The target is a BRCT domain-containing protein from Emticicia, and the sequence used here may be just one domain of it. Its site is a mostly helical surface, with a hydrophobic patch bordered by charged and polar side chains. The binder is an antibody Fv.

Target sequence: MNNTEQLKQDMDKFLLDLGINNIFDKELYGSLKDTIVITLNKQTADEEFKTIVRDGLSQAKILISGHISSKNDFWIEDIENGYLAGKVLEIDSILEQI

Starting design: VH: QVQLQQSGAELVRPGTSVKVSCKASGYTSDKDNMEWIKQRPGQGLEWIGVIIPAYDSTNYNEKFRVKATLTADKSSSTAYMQLSSLTSDDSAVYFCARDYFEYWGQGTLVTVSA VL: DIVMTQAAPSVPVTPGESVSISCRSSKSLENEGNIAFLFWFLQRPGQSPQVLIYRADSRASGVPDRFSGSGSGTAFTLRISRVEAEDVGVYYCMQYQGQRTTFGSGTRLEIK

Predicted complex (target, then binder):
Amino acid sequence: MNNTEQLKQDMDKFLLDLGINNIFDKELYGSLKDTIVITLNKQTADEEFKTIVRDGLSQAKILISGHISSKNDFWIEDIENGYLAGKVLEIDSILEQI
Amino acid sequence: QVQLQQSGAELVRPGTSVKVSCKASGYTSDKDNMEWIKQRPGQGLEWIGVIIPAYDSTNYNEKFRVKATLTADKSSSTAYMQLSSLTSDDSAVYFCARDYFEYWGQGTLVTVSA
Amino acid sequence: DIVMTQAAPSVPVTPGESVSISCRSSKSLENEGNIAFLFWFLQRPGQSPQVLIYRADSRASGVPDRFSGSGSGTAFTLRISRVEAEDVGVYYCMQYQGQRTTFGSGTRLEIK
Repeated sequence: MNNTEQLKQDMDKFLLDLGINNIFDKELYGSLKDTIVITLNKQTADEEFKTIVRDGLSQAKILISGHISSKNDFWIEDIENGYLAGKVLEIDSILEQI
Repeated sequence: QVQLQQSGAELVRPGTSVKVSCKASGYTSDKDNMEWIKQRPGQGLEWIGVIIPAYDSTNYNEKFRVKATLTADKSSSTAYMQLSSLTSDDSAVYFCARDYFEYWGQGTLVTVSA
Repeated sequence: DIVMTQAAPSVPVTPGESVSISCRSSKSLENEGNIAFLFWFLQRPGQSPQVLIYRADSRASGVPDRFSGSGSGTAFTLRISRVEAEDVGVYYCMQYQGQRTTFGSGTRLEIK
């Protein structure tokens, strides 16, 4: 499985955890972010890679922002301490690079 | 990457119970969902329920809440489904599935015969 | 409970042509931000089902791009272009709203 196929699988799992089970998998997010940032910094991202990142992180931003707005009970501590808002900012920074 | 191996076919009498197992191998976590699905011969798919072993969490289709009991053994990465008070309507293939239905077991045929 | 309806129990197709399979839900499948957790599966004869589409329109890894999903709210479509013989089987939609899951009744794809 190449890096782009692994990115797609990891992105899908992250989004499903986030939207269905109310889980922000911090380890998976870190791995996704590291892979994306490294690939962009090396300027080796092809269009398929960039499409997966743009679509996936845009959806993640929508889900996280929805949790913040609804003050979802599963997330109340991470809303109140600014953790989720910080993740939206990280995602926006990545999206600006692509 | 993940393989799910289910226990073998069962031929049982009405009014008895049966326990089907689903063992996960490969890269697995006890935080992963394990889903159970029924398919009667020539029929469609019917969701039975889900167990998440890390949280001892179960959720059932109300049709199956009395019929099915989902359990798991975290140390062996094995999920179980017990069907009670068997009738001919319980004759079906039963699947386990993992990681939001990305990985499926091979199915276990349960035949309830008088 | 959300009922998933696949109005066509079977659809004939000539190899190489395109086909669409429809699925409707009894309630809107809007989640936060209008992301529908609507899945499509293929079950080939004698096999376990396999996932084709997550979240209405996202192909699972390894699924050919001739499969595409679309739709929102209560109406969803799976399109298969350039149908091949190995596409024969039963196609199911499924919703996963919260922790409650229901399958559609299935649509069998037949080569004519």

Residues are numbered sequentially along each chain, not by an antibody scheme. Structures and outcomes are computed rather than measured, with every effect resting on how a structure prediction model scores the interface.

At the start, light-chain F37, F39 and Y96 and heavy-chain Y100 cover the patch around target L16 and I20. Light-chain I35 lies against target I62 and L63, and light-chain R55 pairs with target D12. Each variant is made from the best design so far, called the parent.

Heavy-chain Y55K with light-chain E32Y scores far above the starting design. Heavy-chain Y55 has no stable contact, whereas the lysine hydrogen bonds to the backbone of target N21 and rests against I23. Light-chain Y32 gives up the glutamate's hydrogen bond to target H67 but extends the packing from G66 and H67 to L63, as a broad ring can. Heavy-chain K31 also gains a salt bridge to target E27. Either change could be responsible, and both carry forward.

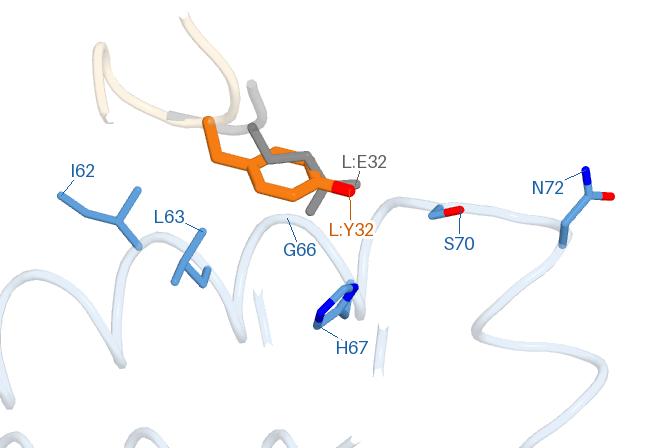
Light-chain E32Y beside target L63, G66 and H67, with the old side chain gray, the new one orange and target residues blue. In every panel, a dashed line is a polar contact in that particular model; the text counts only contacts that most of the models share.

Light-chain R55K and R59Q together score far below the parent. Lysine keeps the salt bridge to target D12 and the packing on L15, but loses arginine's hydrogen bond to target Q59. Light-chain position 59 bonds to target K8 through its backbone either way, so the likelier cost is losing arginine's longer, branched reach at 55.

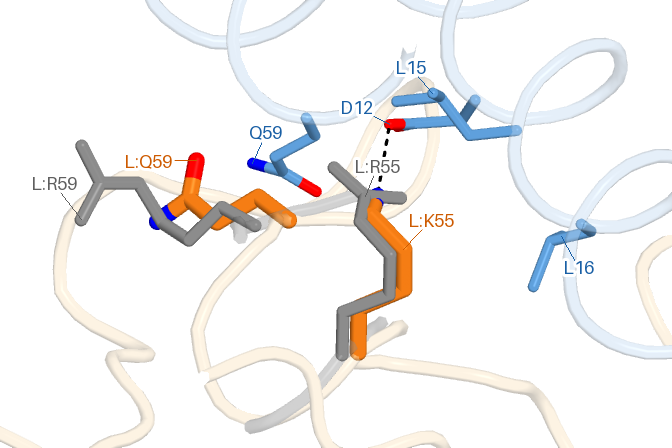
Light-chain R55K and R59Q with target D12, L15, L16 and Q59.

The variant with light-chain Y54D and Y96R scores far below the parent. A ring lying on target D12 and L16 becomes a carboxylate near D12, which probably repels it. Light-chain R96 still meets target I20 and adds a hydrogen bond to N21, but heavy-chain K31 and D32 lose their salt bridges to target E27 and K13.

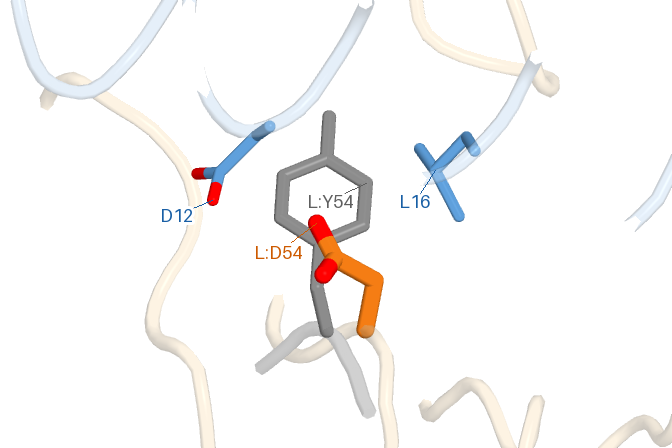
Light-chain Y54D with target D12 and L16.

With light-chain S61T and Y96L, the design scores far below the parent. Threonine touches target E5 where serine touches Q9, and leucine keeps the tyrosine's contact with target I20. Elsewhere, light-chain F39 loses target I20 and heavy-chain K55 loses target I23. This suggests a looser fit, without showing which change causes it.

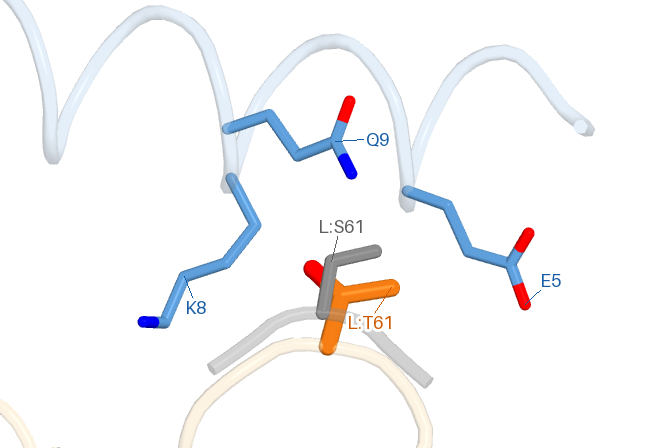
Light-chain S61T with target E5, K8 and Q9.

Heavy-chain Y100K plus light-chain Q99E scores far below the parent, and the model cannot place the binder reliably. In the parent, heavy-chain Y100 covers target L16, D17 and I20 and hydrogen bonds to D17 and N21, while light-chain Q99 only grazes the target. Trading that central ring for a charge is the more plausible cause.

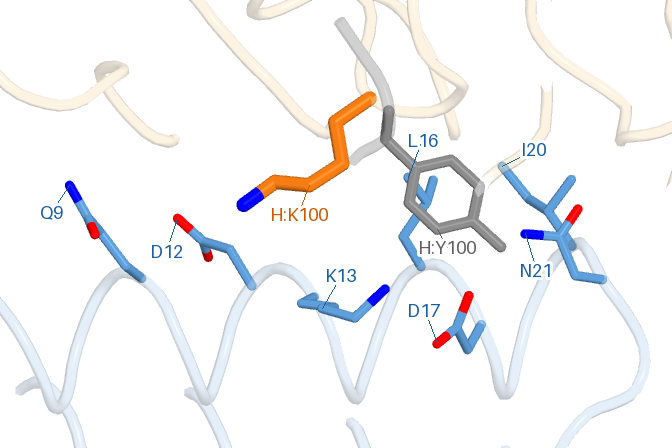
Heavy-chain Y100K with target residues including L16, D17, I20 and N21.

Combining heavy-chain K55D with light-chain I35F gives a score far below the parent's. Aspartate loses the lysine's hold on target N21 and I23, and the bridge from heavy-chain K31 to target E27 disappears. An acid may be unwelcome near a target edge carrying D25 and E27. Phenylalanine meets target Q59, I62 and L63 as isoleucine does, though its bulk could also matter.

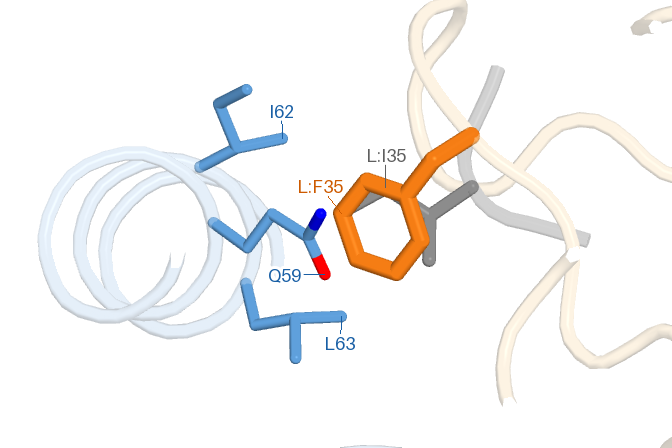
Light-chain I35F with target Q59, I62 and L63.

Heavy-chain Y100R and light-chain S61N score far below the parent. The predicted complex is too uncertain to show what replaces the tyrosine's contacts, or the serine's contact with target Q9. As with lysine, a flexible cation at heavy-chain 100 seems a poor substitute for a ring on target L16, even with acidic D17 alongside.

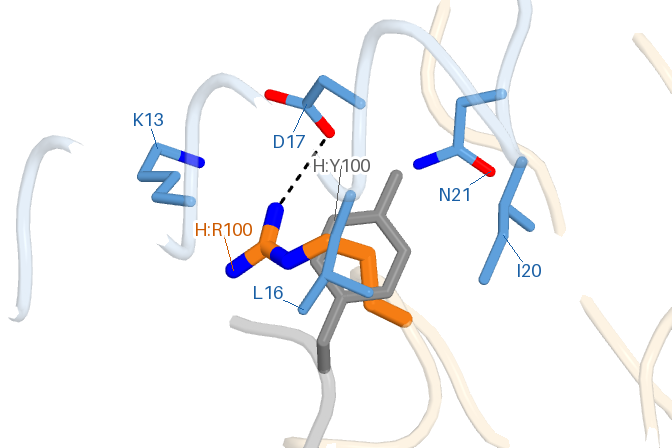
Heavy-chain Y100R with target K13, L16, D17, I20 and N21.

The variant with heavy-chain D99N and light-chain A36Y scores above the parent. The aspartate's salt bridge to target K13 gives way to simple packing by asparagine, and heavy-chain E102 comes to rest against target Q9. Light-chain position 36 has no stable target contact before or after. These contacts do not readily explain the gain. Both changes join the parent.

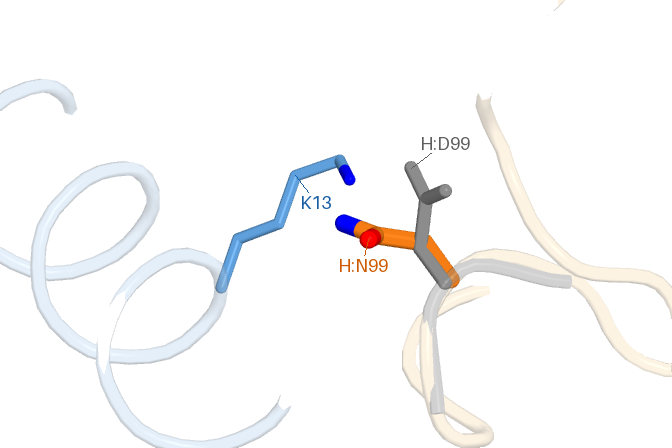
Heavy-chain D99N with target K13.

Light-chain Y32F with F37V scores far below the parent. Light-chain Y32, which by now hydrogen bonds to target S70, covers L63, G66 and H67, but phenylalanine retains only G66. Light-chain F37 spans target L16, G19, I20 and L63, whereas valine just brushes I20. Heavy-chain Y100 also loses target I20. Both changes thin the packing, and both may contribute.

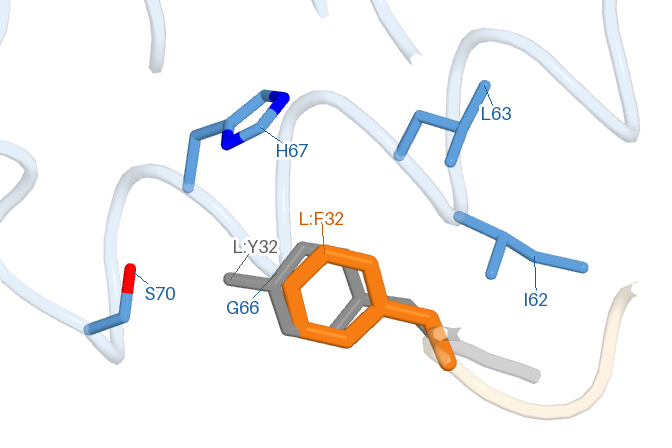
Light-chain Y32F with target I62, L63, G66, H67 and S70.

With heavy-chain Y100F and Y103D, the design scores above the parent. Phenylalanine stays on target L16 and D17 but loses I20 and the hydrogen bonds to D17 and N21. Heavy-chain N33 now bonds to target D17, light-chain Y32 bonds to target H67, and light-chain R55 reaches target L16. Heavy-chain position 103 goes from grazing target Q9 to no lasting contact. The ring at heavy-chain 100 appears to matter more than its hydroxyl, although neither change is tested alone. Both are kept.

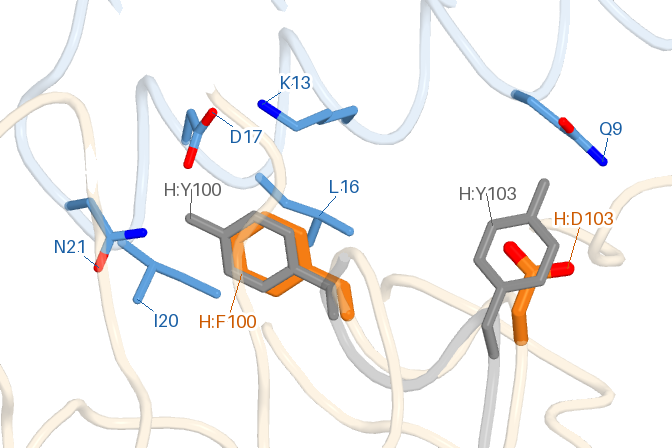
Heavy-chain Y100F and Y103D with target residues including Q9, L16, D17 and N21.

Heavy-chain N33P plus light-chain Y32G scores far below the parent and yields no trustworthy placement. Proline lacks the side-chain amide of an asparagine that bonds to target D17, and it may distort the loop. Glycine removes the ring that lies over target L63, G66 and H67. Either loss could unsettle the complex.

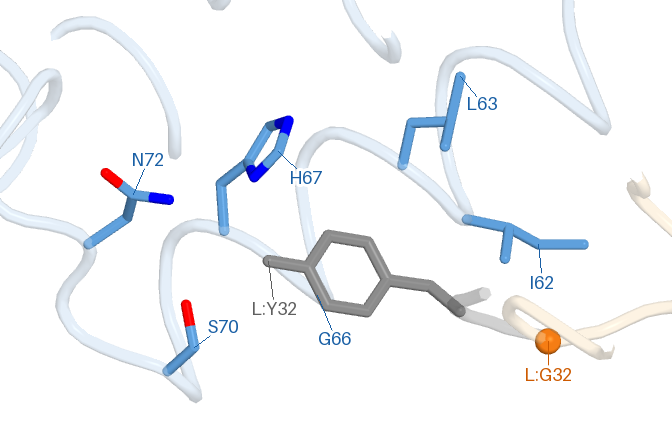
Light-chain Y32G with target residues including L63, G66, H67 and S70.

Pairing heavy-chain N99Y with light-chain I35T gives a score far below the parent's, again with the binder's position uncertain. Tyrosine may be too large where asparagine meets target K13. Threonine puts a smaller, polar group where isoleucine lies against target Q59, I62 and L63, which probably suits that largely hydrophobic spot less well.

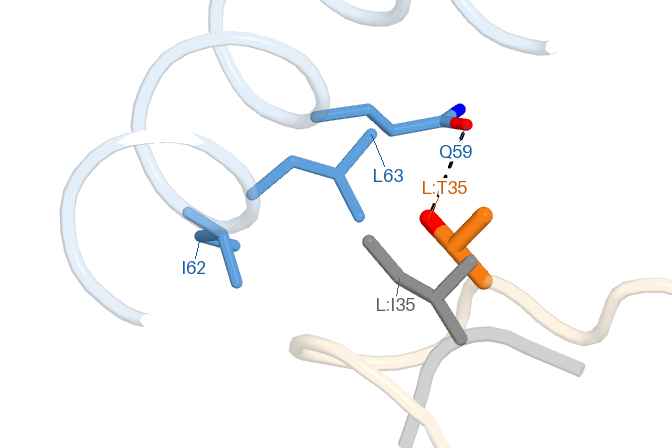
Light-chain I35T with target Q59, I62 and L63.

Heavy-chain K31G and I52V together score far below the parent. Glycine loses the lysine's salt bridges to target D25 and E27 and its backbone hydrogen bond to target K13. Valine forfeits only a faint touch on target N21 and I23. Heavy-chain D32 regains a bridge to target K13, but other contacts lapse, including heavy-chain N33 to target D17. Losing the lysine is probably the larger cost.

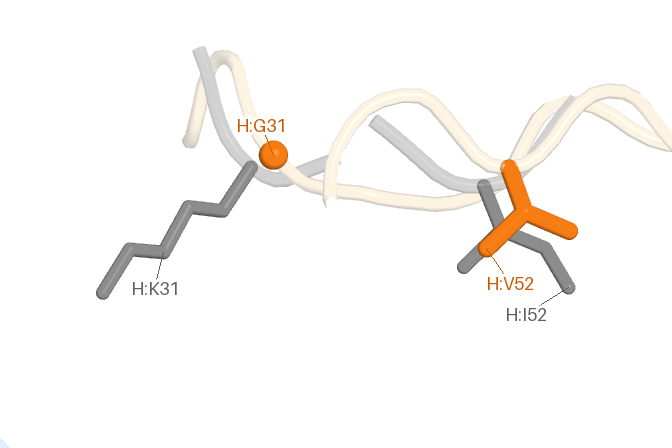
Heavy-chain K31G and I52V, with the old binder overlaid on the new pose and no target residue near enough to draw.

The variant with light-chain Y32G and A56V scores far below the parent. Glycine merely skims target I62, leaving none of the tyrosine's packing or its hydrogen bonds to target H67 and S70. Neither residue at light-chain 56 makes a stable target contact, which points to the missing tyrosine, though valine could act indirectly.

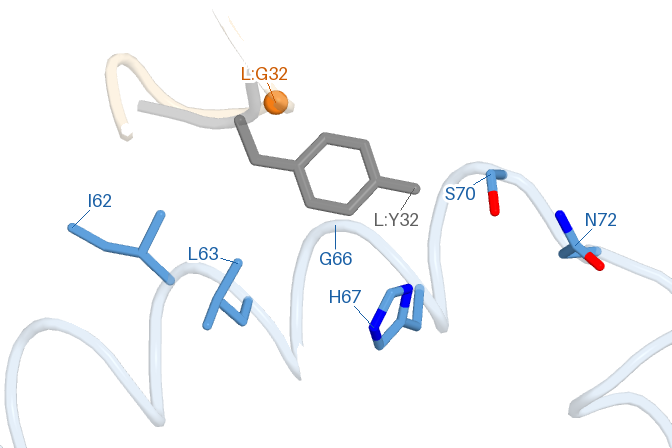
Light-chain Y32G with target residues including I62, L63, H67 and S70.

Light-chain S58H with A60Y scores far below the parent. Histidine hydrogen bonds to target D55 instead of K8, and tyrosine loses alanine's slight touch on K8. Heavy-chain E102 parts from target Q9, and light-chain Y32 loses its bond to target S70. The larger side chains may shift the binder in a way that new contacts, such as light-chain Y54 bonding to target D12, do not offset.

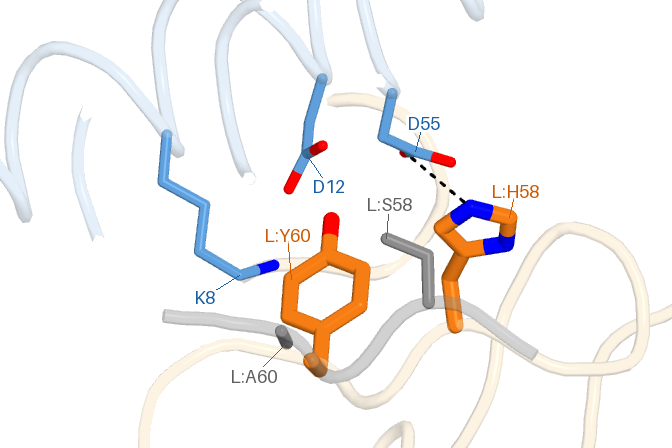
Light-chain S58H and A60Y with target K8, D12 and D55.

The best design carries heavy-chain Y55K, D99N, Y100F and Y103D with light-chain E32Y and A36Y. It scores far above the start, and its interface is predicted with confidence.

Final design: VH: QVQLQQSGAELVRPGTSVKVSCKASGYTSDKDNMEWIKQRPGQGLEWIGVIIPAKDSTNYNEKFRVKATLTADKSSSTAYMQLSSLTSDDSAVYFCARNFFEDWGQGTLVTVSA VL: DIVMTQAAPSVPVTPGESVSISCRSSKSLENYGNIYFLFWFLQRPGQSPQVLIYRADSRASGVPDRFSGSGSGTAFTLRISRVEAEDVGVYYCMQYQGQRTTFGSGTRLEIK

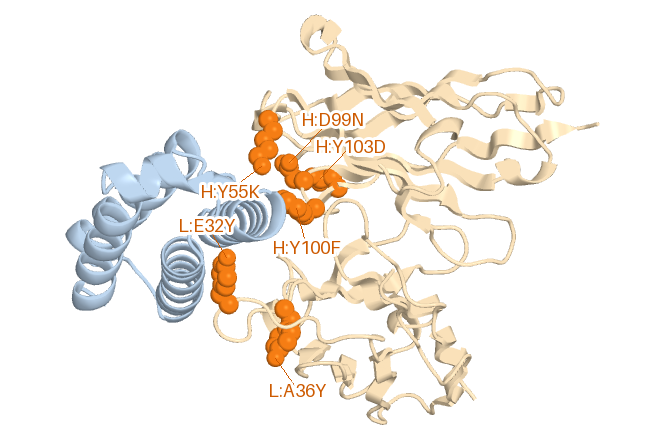
The whole final complex, with the target pale blue, the binder pale orange and side chains that differ from the start as orange spheres.

The predictions favor aromatic cover over target L16 and I20, supplied by heavy-chain F100 or Y100 and light-chain F37, F39, Y54 and Y96. Along the target helix from Q59 to S70, they favor isoleucine at light-chain 35 and a tyrosine at light-chain 32 that both packs and hydrogen bonds. At the rim, they favor lysines at heavy-chain 31 and 55 facing target N21 to E27, arginine at light-chain 55 linking target D12 and Q59, and small serines at light-chain 58 and 61 beside target K8 and Q9. Asparagines at heavy-chain 33 and 99 meet target D17 and K13.

Because the changes come in pairs, the lessons for single positions are inferences. They argue against putting a charge in place of a central ring, shrinking light-chain 32 or 37, setting an acid near target D12 or at heavy-chain 55, and adding bulk beside target K8.